Mutations in a minibinder against 17114_t:CDS:1

The target is 17114_t:CDS:1, from Glomeromycetes.

Target sequence: MSVETSVSAPPPPISRYGNINSIKPIPIQRSGTLTIKELRPWIRGFDITCIILQHLSRRILKTQQEVELHSFLVADETAVCTLVIWENGQHYRGGDIIHITHGETRVHEGSLELTVNKNFGKIKIIDW

Starting binder sequence: QRHRKYREMKEKYIKEILEYIKKNGEEYPGKNAAPFSEEIREKLLEIMRRGRERKEEALEEEQ

The predicted pose of the binder on its target:
């Protein structure tokens, strides 16, 4: 079929991570507890604890299931980053301290995002 | 029974941290974000030290 190039989009997402958007879905298994400063693109399987500073956005992906994504600014003592939550994002708010198991990272539009494995990941609010 | 002092501290610190990020740019969300000021880092460390202690207790309750 001849249309995929016109749809795959010409994202010029050259950033400090290069053209990560277009490639590199080879995640590296990284067990253990990390801090935000230790996060790198395309790792998975780690745990991390952070505080939610504020809600950033809500958007709806038009996929087979129409997934609602929420983004949050999170921090620990080492750095800040964006957390993207696939389900139940309305349960979280600024002030929550959360613990994530089976965390993952990816690059979206040139920026690193923290997220949670769809199948095995958990987010627990451990203090509020 | 109140973690009221801790919660009030956390809410105050979050407000100060957000103001700092607004002034100094949150566009450092990747690795190597510009270092927090020493004051901001100390506030985050206090929050996180207590949160990590509670993490162990919270996870044990799930088993």
């Amino acid at each position: 079929m001849s249309v995929e190039t016109s749809v795959s989009a010409p994202p010029p997402p050259i950033s400090r991570y290069g053209n990560i958007n277009s490639i590199k879905p080879i995640p590296i298994q990284r067990s253990g507890t990390l801090t935000i400063k230790e996060l790198r693109p395309w790792i998975r399987g780690f745990d991390i604890t952070c505080i939610i500073l504020q809600h950033l956005s809500r958007r709806i992906l038009k996929t087979q299931q129409e997934v609602e994504l929420h983004s949050f600014l999170v921090a620990d003592e080492t750095a800040v980053c964006t957390l993207v939550i696939w389900e139940n994002g309305q349960h979280y708010r600024g002030g929550d301290i959360i613990h994530i198991t089976h965390g993952e990272t990816r690059v979206h539009e040139g920026s690193l995002e923290l997220t949670v494995n769809k199948n095995f990941g958990k987010i627990k609010i451990i203090d509020w | 029974q109140r973690h009221r002092k801790y919660r009030e501290m956390k809410e105050k610190y979050i407000k100060e941290i957000l103001e700092y990020i607004k002034k100094n740019g949150e566009e450092y969300p990747g690795k190597n974000a510009a270092p927090f000021s020493e004051e901001i880092r100390e506030k985050l460390l206090e929050i996180m030290r207590r949160g990590r202690e509670r993490k162990e207790e919270a996870l044990e309750e799930e088993q």

All structures and changes in binding are computational predictions, not measurements.

(1) K10R/P29Y/L44F/I47W modifies the starting binder, the first incumbent. K10 (helix 1) contacts target I51, G95 and D127, P29 (loop) grazes V80, and L44 and I47 (helix 2) meet target D76/E77 and I51/I97, respectively. The modelled interaction gets much weaker. R10 keeps the D127 salt bridge, but Y29 disengages, W47 loses I97, and binder R7 approaches the like-charged target R93. The added bulk may fit poorly.

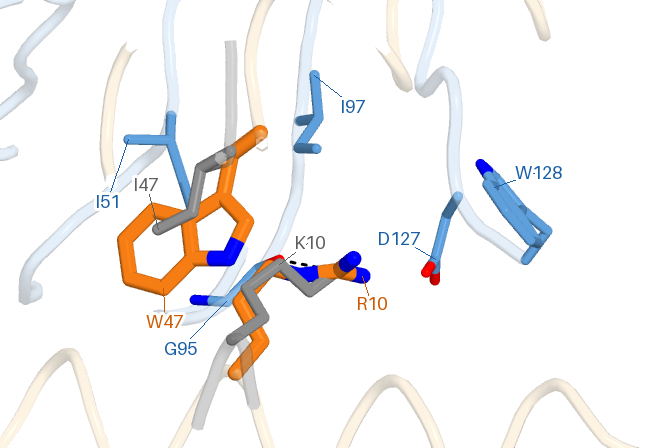
K10R/I47W near target I51, I97 and D127, with old side chains gray, new ones orange and target residues blue. Each close-up shows one of several predicted models, with close polar atoms joined by dashes; the text follows the consensus of the predictions, so the two can differ.

(2) I14Y/K31A/R52Y replaces I14 (helix 1), on target I51 and L53, the unengaged loop residue K31, and R52 (helix 2), salt-bridged to target E77. The result is a predicted loss. Y14 adds a hydrogen bond to the target G94 backbone, and Y52 bonds to E77 without charge pairing. The contacts single out no cause.

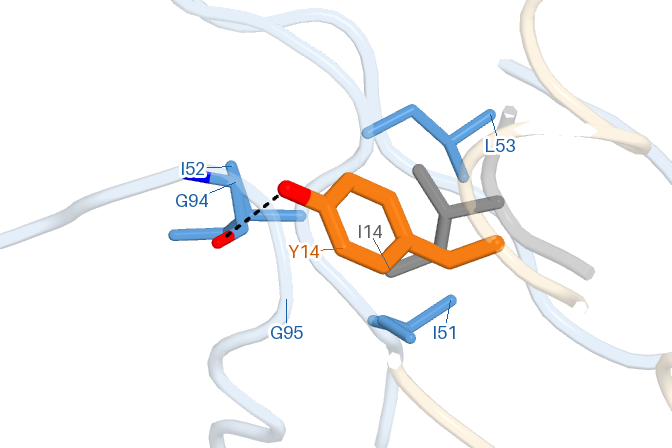
I14Y beside target I51, L53, G94 and G95.

(3) E26A/P29S/K55A shortens loop residues that brush target L73 (E26) and V80, C81 and L112 (P29), along with K55 (helix 2), on target H99 and I126. The modelled interaction is essentially unchanged, and the incumbent stays. A26 makes no lasting contact, while S29 and A55 merely skim target S111 and I126, suggesting that the original side chains contribute little here.

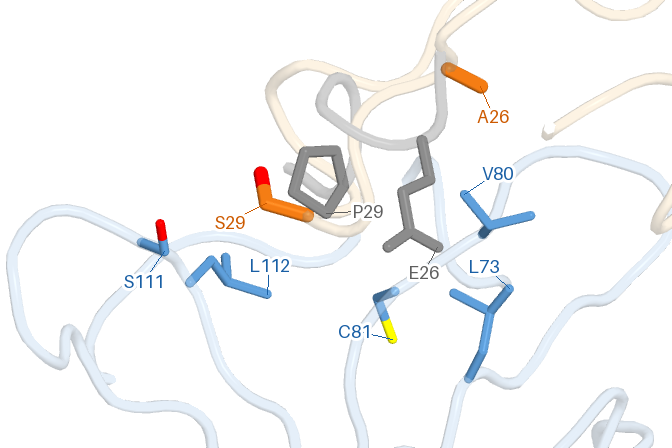
P29S/E26A near target L73, V80, S111 and L112.

(4) In I21L/E27D/M48F/K55R, I21 (helix 1) lightly touches target L53, L73 and V80, and E27 (loop) is free. On helix 2, M48 lies against target T49, C50, I51 and D76, and K55 against H99 and I126. A predicted gain makes this the incumbent. L21 settles on V80, F48 reaches target I97, and R55 keeps I126. Better hydrophobic packing plausibly outweighs the loss of binder R52's salt bridge.

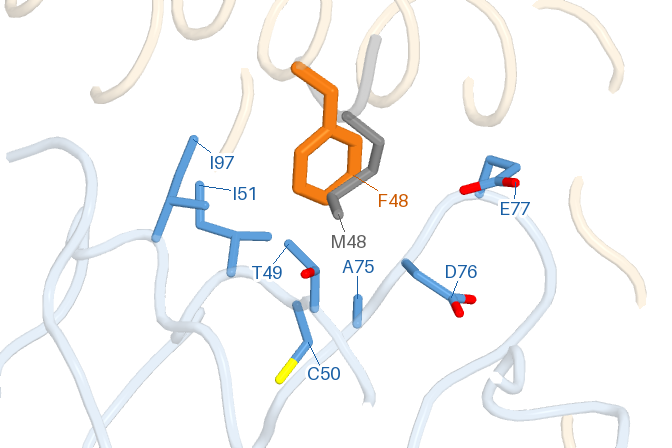
M48F among target C50, I51, D76 and I97.

(5) Y6S/L45P/F48Y/G51K alters Y6 (helix 1), hydrogen-bonded to target D127, and the helix 2 residues L45, on target E77, F48, on I51 and I97, and G51, grazing D127. The predicted loss is large, and the binder cannot be placed reliably. Proline may disrupt the helix, and the Y48 hydroxyl may suit its partly nonpolar site poorly.

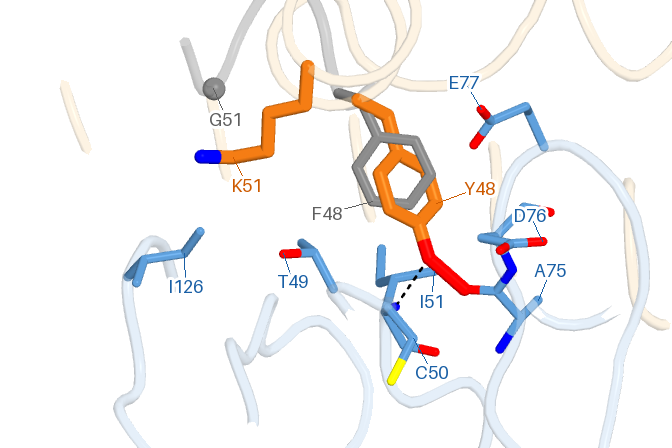
F48Y/G51K near target I51, D76 and I126.

(6) E26M/G30K/A33E changes the loop, where E26 and A33 have no stable partner and G30 brushes target S111 and L112. The modelled interaction gets stronger, and these mutations are carried forward. K30 and E33 hydrogen-bond backbone to backbone with target L112 and V80, respectively, and binder Y28 gains target L56. The benefit probably comes from loop conformation more than from the new charges.

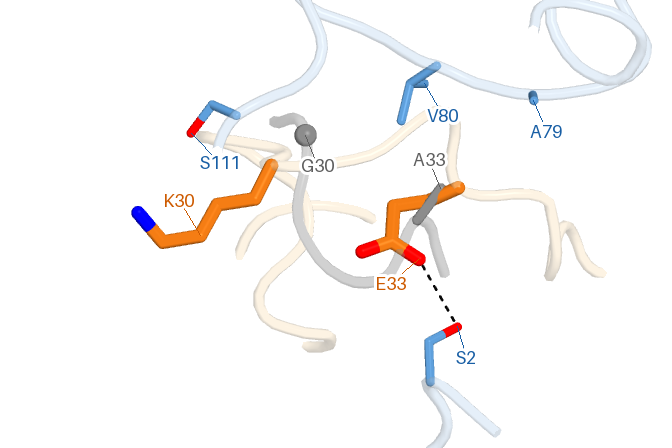
G30K/A33E near target A79, V80 and S111, with the old binder superposed on the new pose.

(7) L18Q/L45I/F48Y replaces L18 (helix 1), which rests on target L53 and Q54, and the helix 2 residues L45, on target E77, and F48, on I51 and I97. A large predicted loss follows, with no dependable placement. F48Y recurs from design 5, but a polar residue at 18 or a β-branched one at 45 could also be responsible.

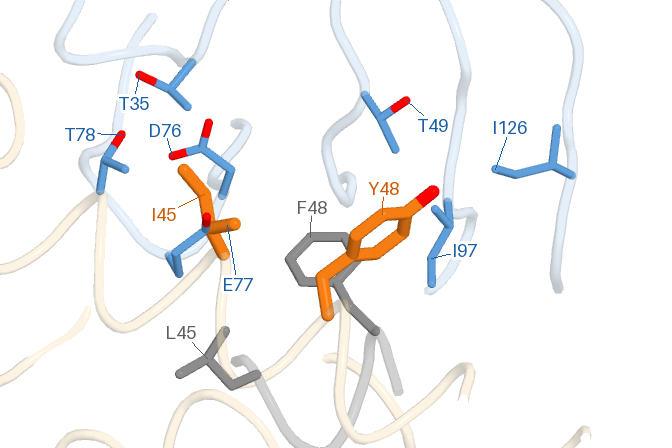
F48Y/L45I near target D76, E77 and I97, with the variant superposed on the earlier design's pose.

(8) Y6E/L21R/N24D/K30Y changes Y6, L21 and N24 on helix 1 and K30 in the loop. Y6 bonds to target D127, L21 covers V80, N24 is free, and K30 pairs with the L112 backbone. The modelled interaction weakens sharply. E6 disengages, R21 moves to target L73, and Y30 meets G110 and S111 without the backbone bond. Repulsion from D127 and a loosened loop are both plausible causes.

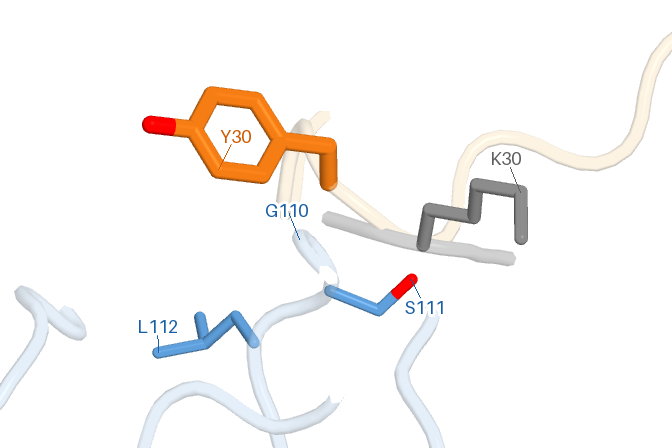
K30Y beside target G110, S111 and L112.

(9) In N32P/A34G/G51S, loop residue N32 contacts target I36 and L112 and bonds to the backbone of I36, K37 and L39. Its neighbor A34 touches K37, and G51 (helix 2) skims target D127. This design brings a predicted gain and becomes the incumbent. P32 keeps the packing without the hydrogen bonds, G34 grazes target T78 and A79, and S51 bonds to D127. That bond or a stiffer loop may account for the gain.

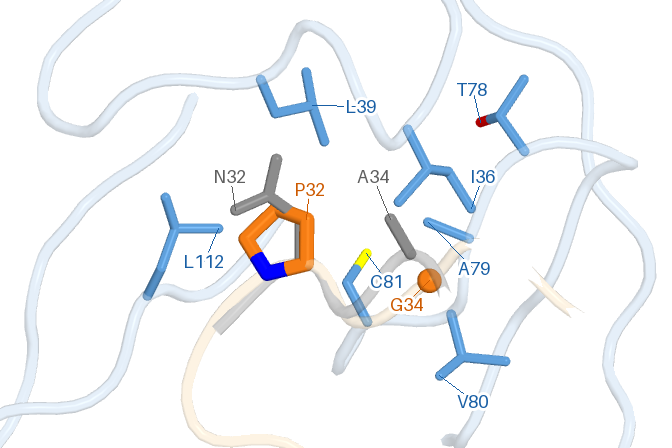
N32P/A34G near target I36, T78, A79 and L112.

(10) I17L/R41Q/L45P alters I17 (helix 1), on target L53, and the helix 2 residues R41 and L45, which touch target E77 lightly and closely, respectively. The modelled interaction is far weaker. L17 retains L53, but Q41 and P45 disengage, the binder shifts, and its K10 loses the salt bridge to target D127. As in design 5, proline may distort helix 2.

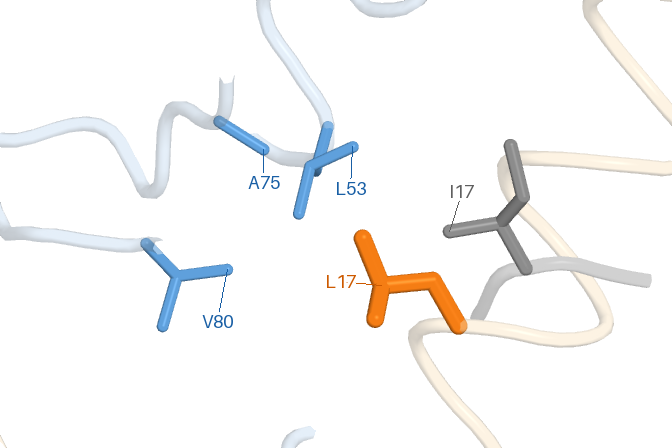
I17L near target L53, A75 and V80.

(11) K10H/K31R/E33F/F36V replaces K10 (helix 1), which pairs with target D127 and the G95 and W128 backbones. In the loop, K31 grazes target V80 and L112, E33 bonds to V80, and F36 covers E77 through V80. The outcome is a large predicted loss. H10 touches only target I97, F33 loses the backbone bond, and V36 scarcely reaches T78. Histidine and valine are probably too short for these roles.

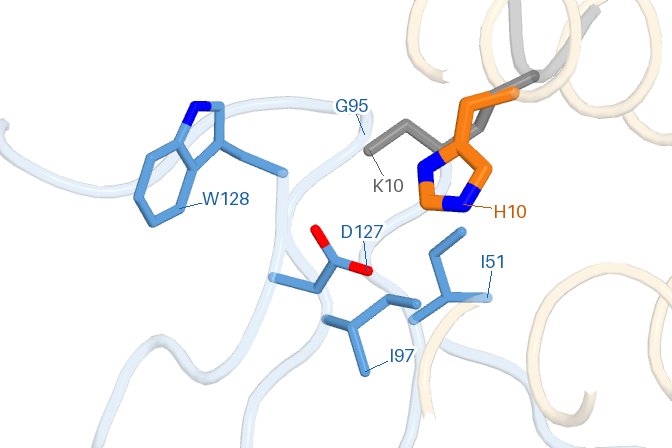
K10H near target G95, I97, D127 and W128.

(12) K10E/F36Y/R55Y changes K10 (helix 1), salt-bridged to target D127, F36 (loop), over target E77 through V80, and R55 (helix 2), on target I126. The modelled interaction gets much weaker, and no trustworthy arrangement emerges. Repulsion between binder E10 and target D127 is a likely contributor, though it is not tested alone.

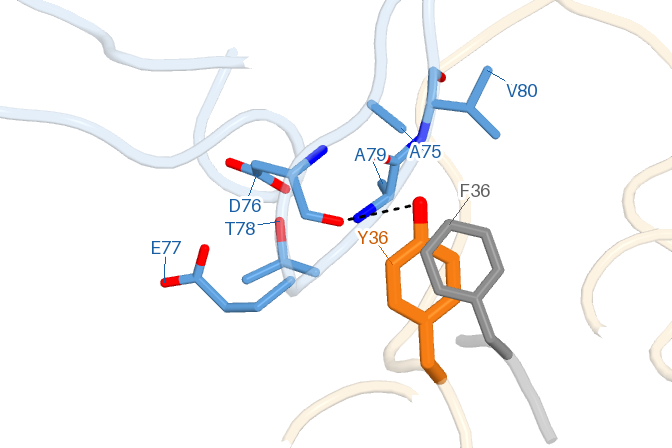
F36Y beside target residues A75 through V80.

(13) P32D/F36W/R55Q replaces loop residues P32, on target I36 and L112, and F36, on E77 through V80, plus R55 (helix 2), on target I126. There is a predicted loss. W36 adds contacts with target A75 and the D76 backbone, and Q55 keeps I126. However, D32 trades its packing for a bond to target K37, the binder shifts, and K10 loses its salt bridge. Local additions apparently fail to offset the displacement.

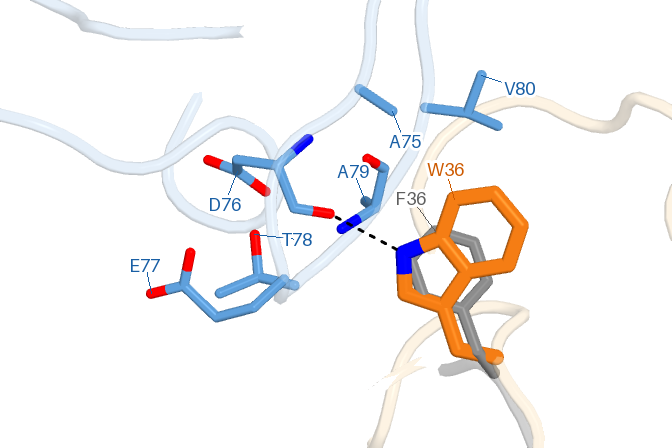
F36W beside target A75 through V80, with the old binder superposed on the new pose.

(14) In L18K/F36Y/R54H/R55P, L18 (helix 1) contacts target L53 and Q54, and F36 (loop) covers E77 through V80. On helix 2, R54 pairs with target D127 and R55 meets I126. The predicted loss is large. The binder repositions, Y36 lands on L53, and the other mutated residues disengage. A charge beside L53, the missing salt bridge and a helical proline could each contribute.

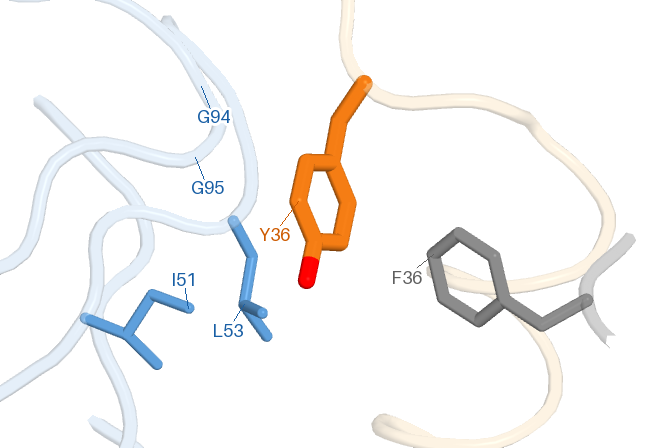
F36Y near target I51 and L53, with the old binder superposed on the new pose.

(15) D27V/R41I/R54K changes D27 (loop), which brushes target L56 and L73, and the helix 2 residues R41, grazing target E77, and R54, paired with D127. The modelled interaction holds about level, and the incumbent remains. V27 and I41 stay peripheral, while K54 preserves the salt bridge, suggesting that either basic side chain serves.

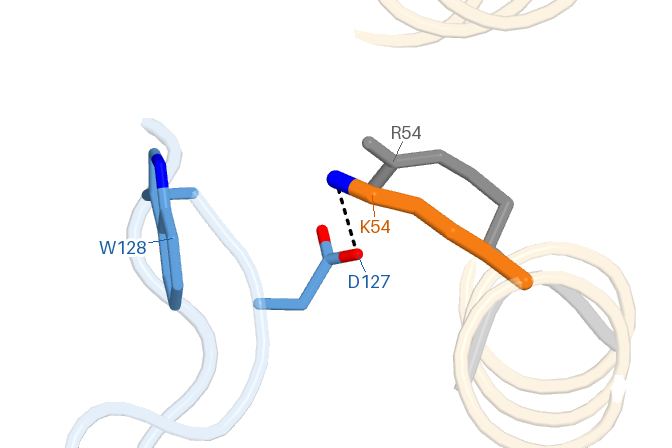
R54K beside target D127 and W128.

(16) L18A/E33P/I47F replaces L18 (helix 1), on target L53 and Q54, E33 (loop), backbone-bonded to target V80, and I47 (helix 2), on target I51. The modelled interaction weakens greatly. F47 keeps I51, but A18 loses L53, and P33, lacking an amide hydrogen, loses the V80 bond. Binder P29 also leaves target L73 and C81. Reduced packing and a disturbed loop probably both matter.

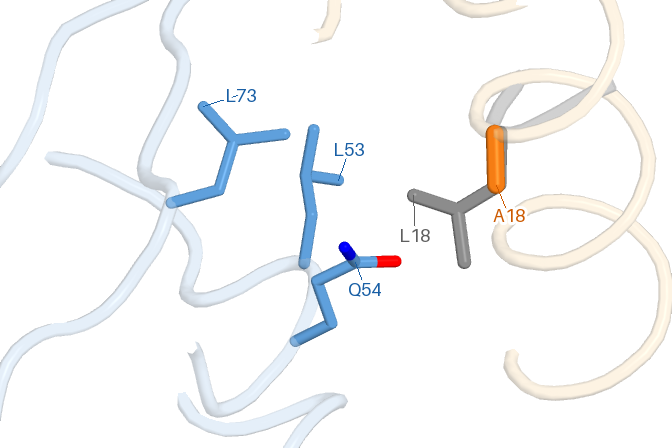
L18A near target L53, Q54 and L73.

Design 9 is the best overall, with a confidently modelled interface and a large predicted gain over the start. It carries I21L/E26M/E27D/G30K/N32P/A33E/A34G/M48F/G51S/K55R.

Final binder sequence: QRHRKYREMKEKYIKEILEYLKKNGMDYPKKPEGPFSEEIREKLLEIFRRSRERREEALEEEQ

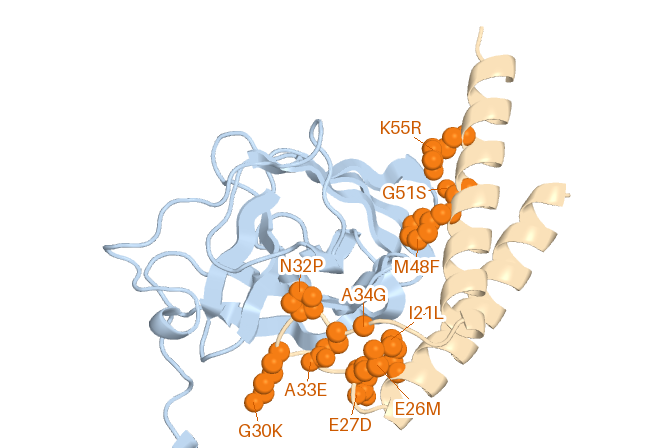
The final complex, with the target pale blue, the binder pale orange and side chains that differ from the start as orange spheres.

Because mutations come in groups, single-position preferences remain inferences. The predictions favor aliphatic binder residues at 14, 17, 18 and 47 against target I51 and L53, leucine at 21 against V80, and phenylalanine at 36 and 48 against the E77–V80 segment and I51/I97, respectively. Around target D127, they favor lysine at 10, a basic residue at 54, and the hydroxyl-bearing Y6 and S51. The loop does best with P29 and P32 packed against the target and backbone hydrogen bonds from positions 30 and 33 to target L112 and V80.

Binder positions 27 and 41 appear tolerant. Changes to avoid, as they accompany predicted losses, are acidic residues facing D127, proline in helix 2 or at 33, small or polar residues at 18, aromatics at 47, and tyrosine at 36 or 48.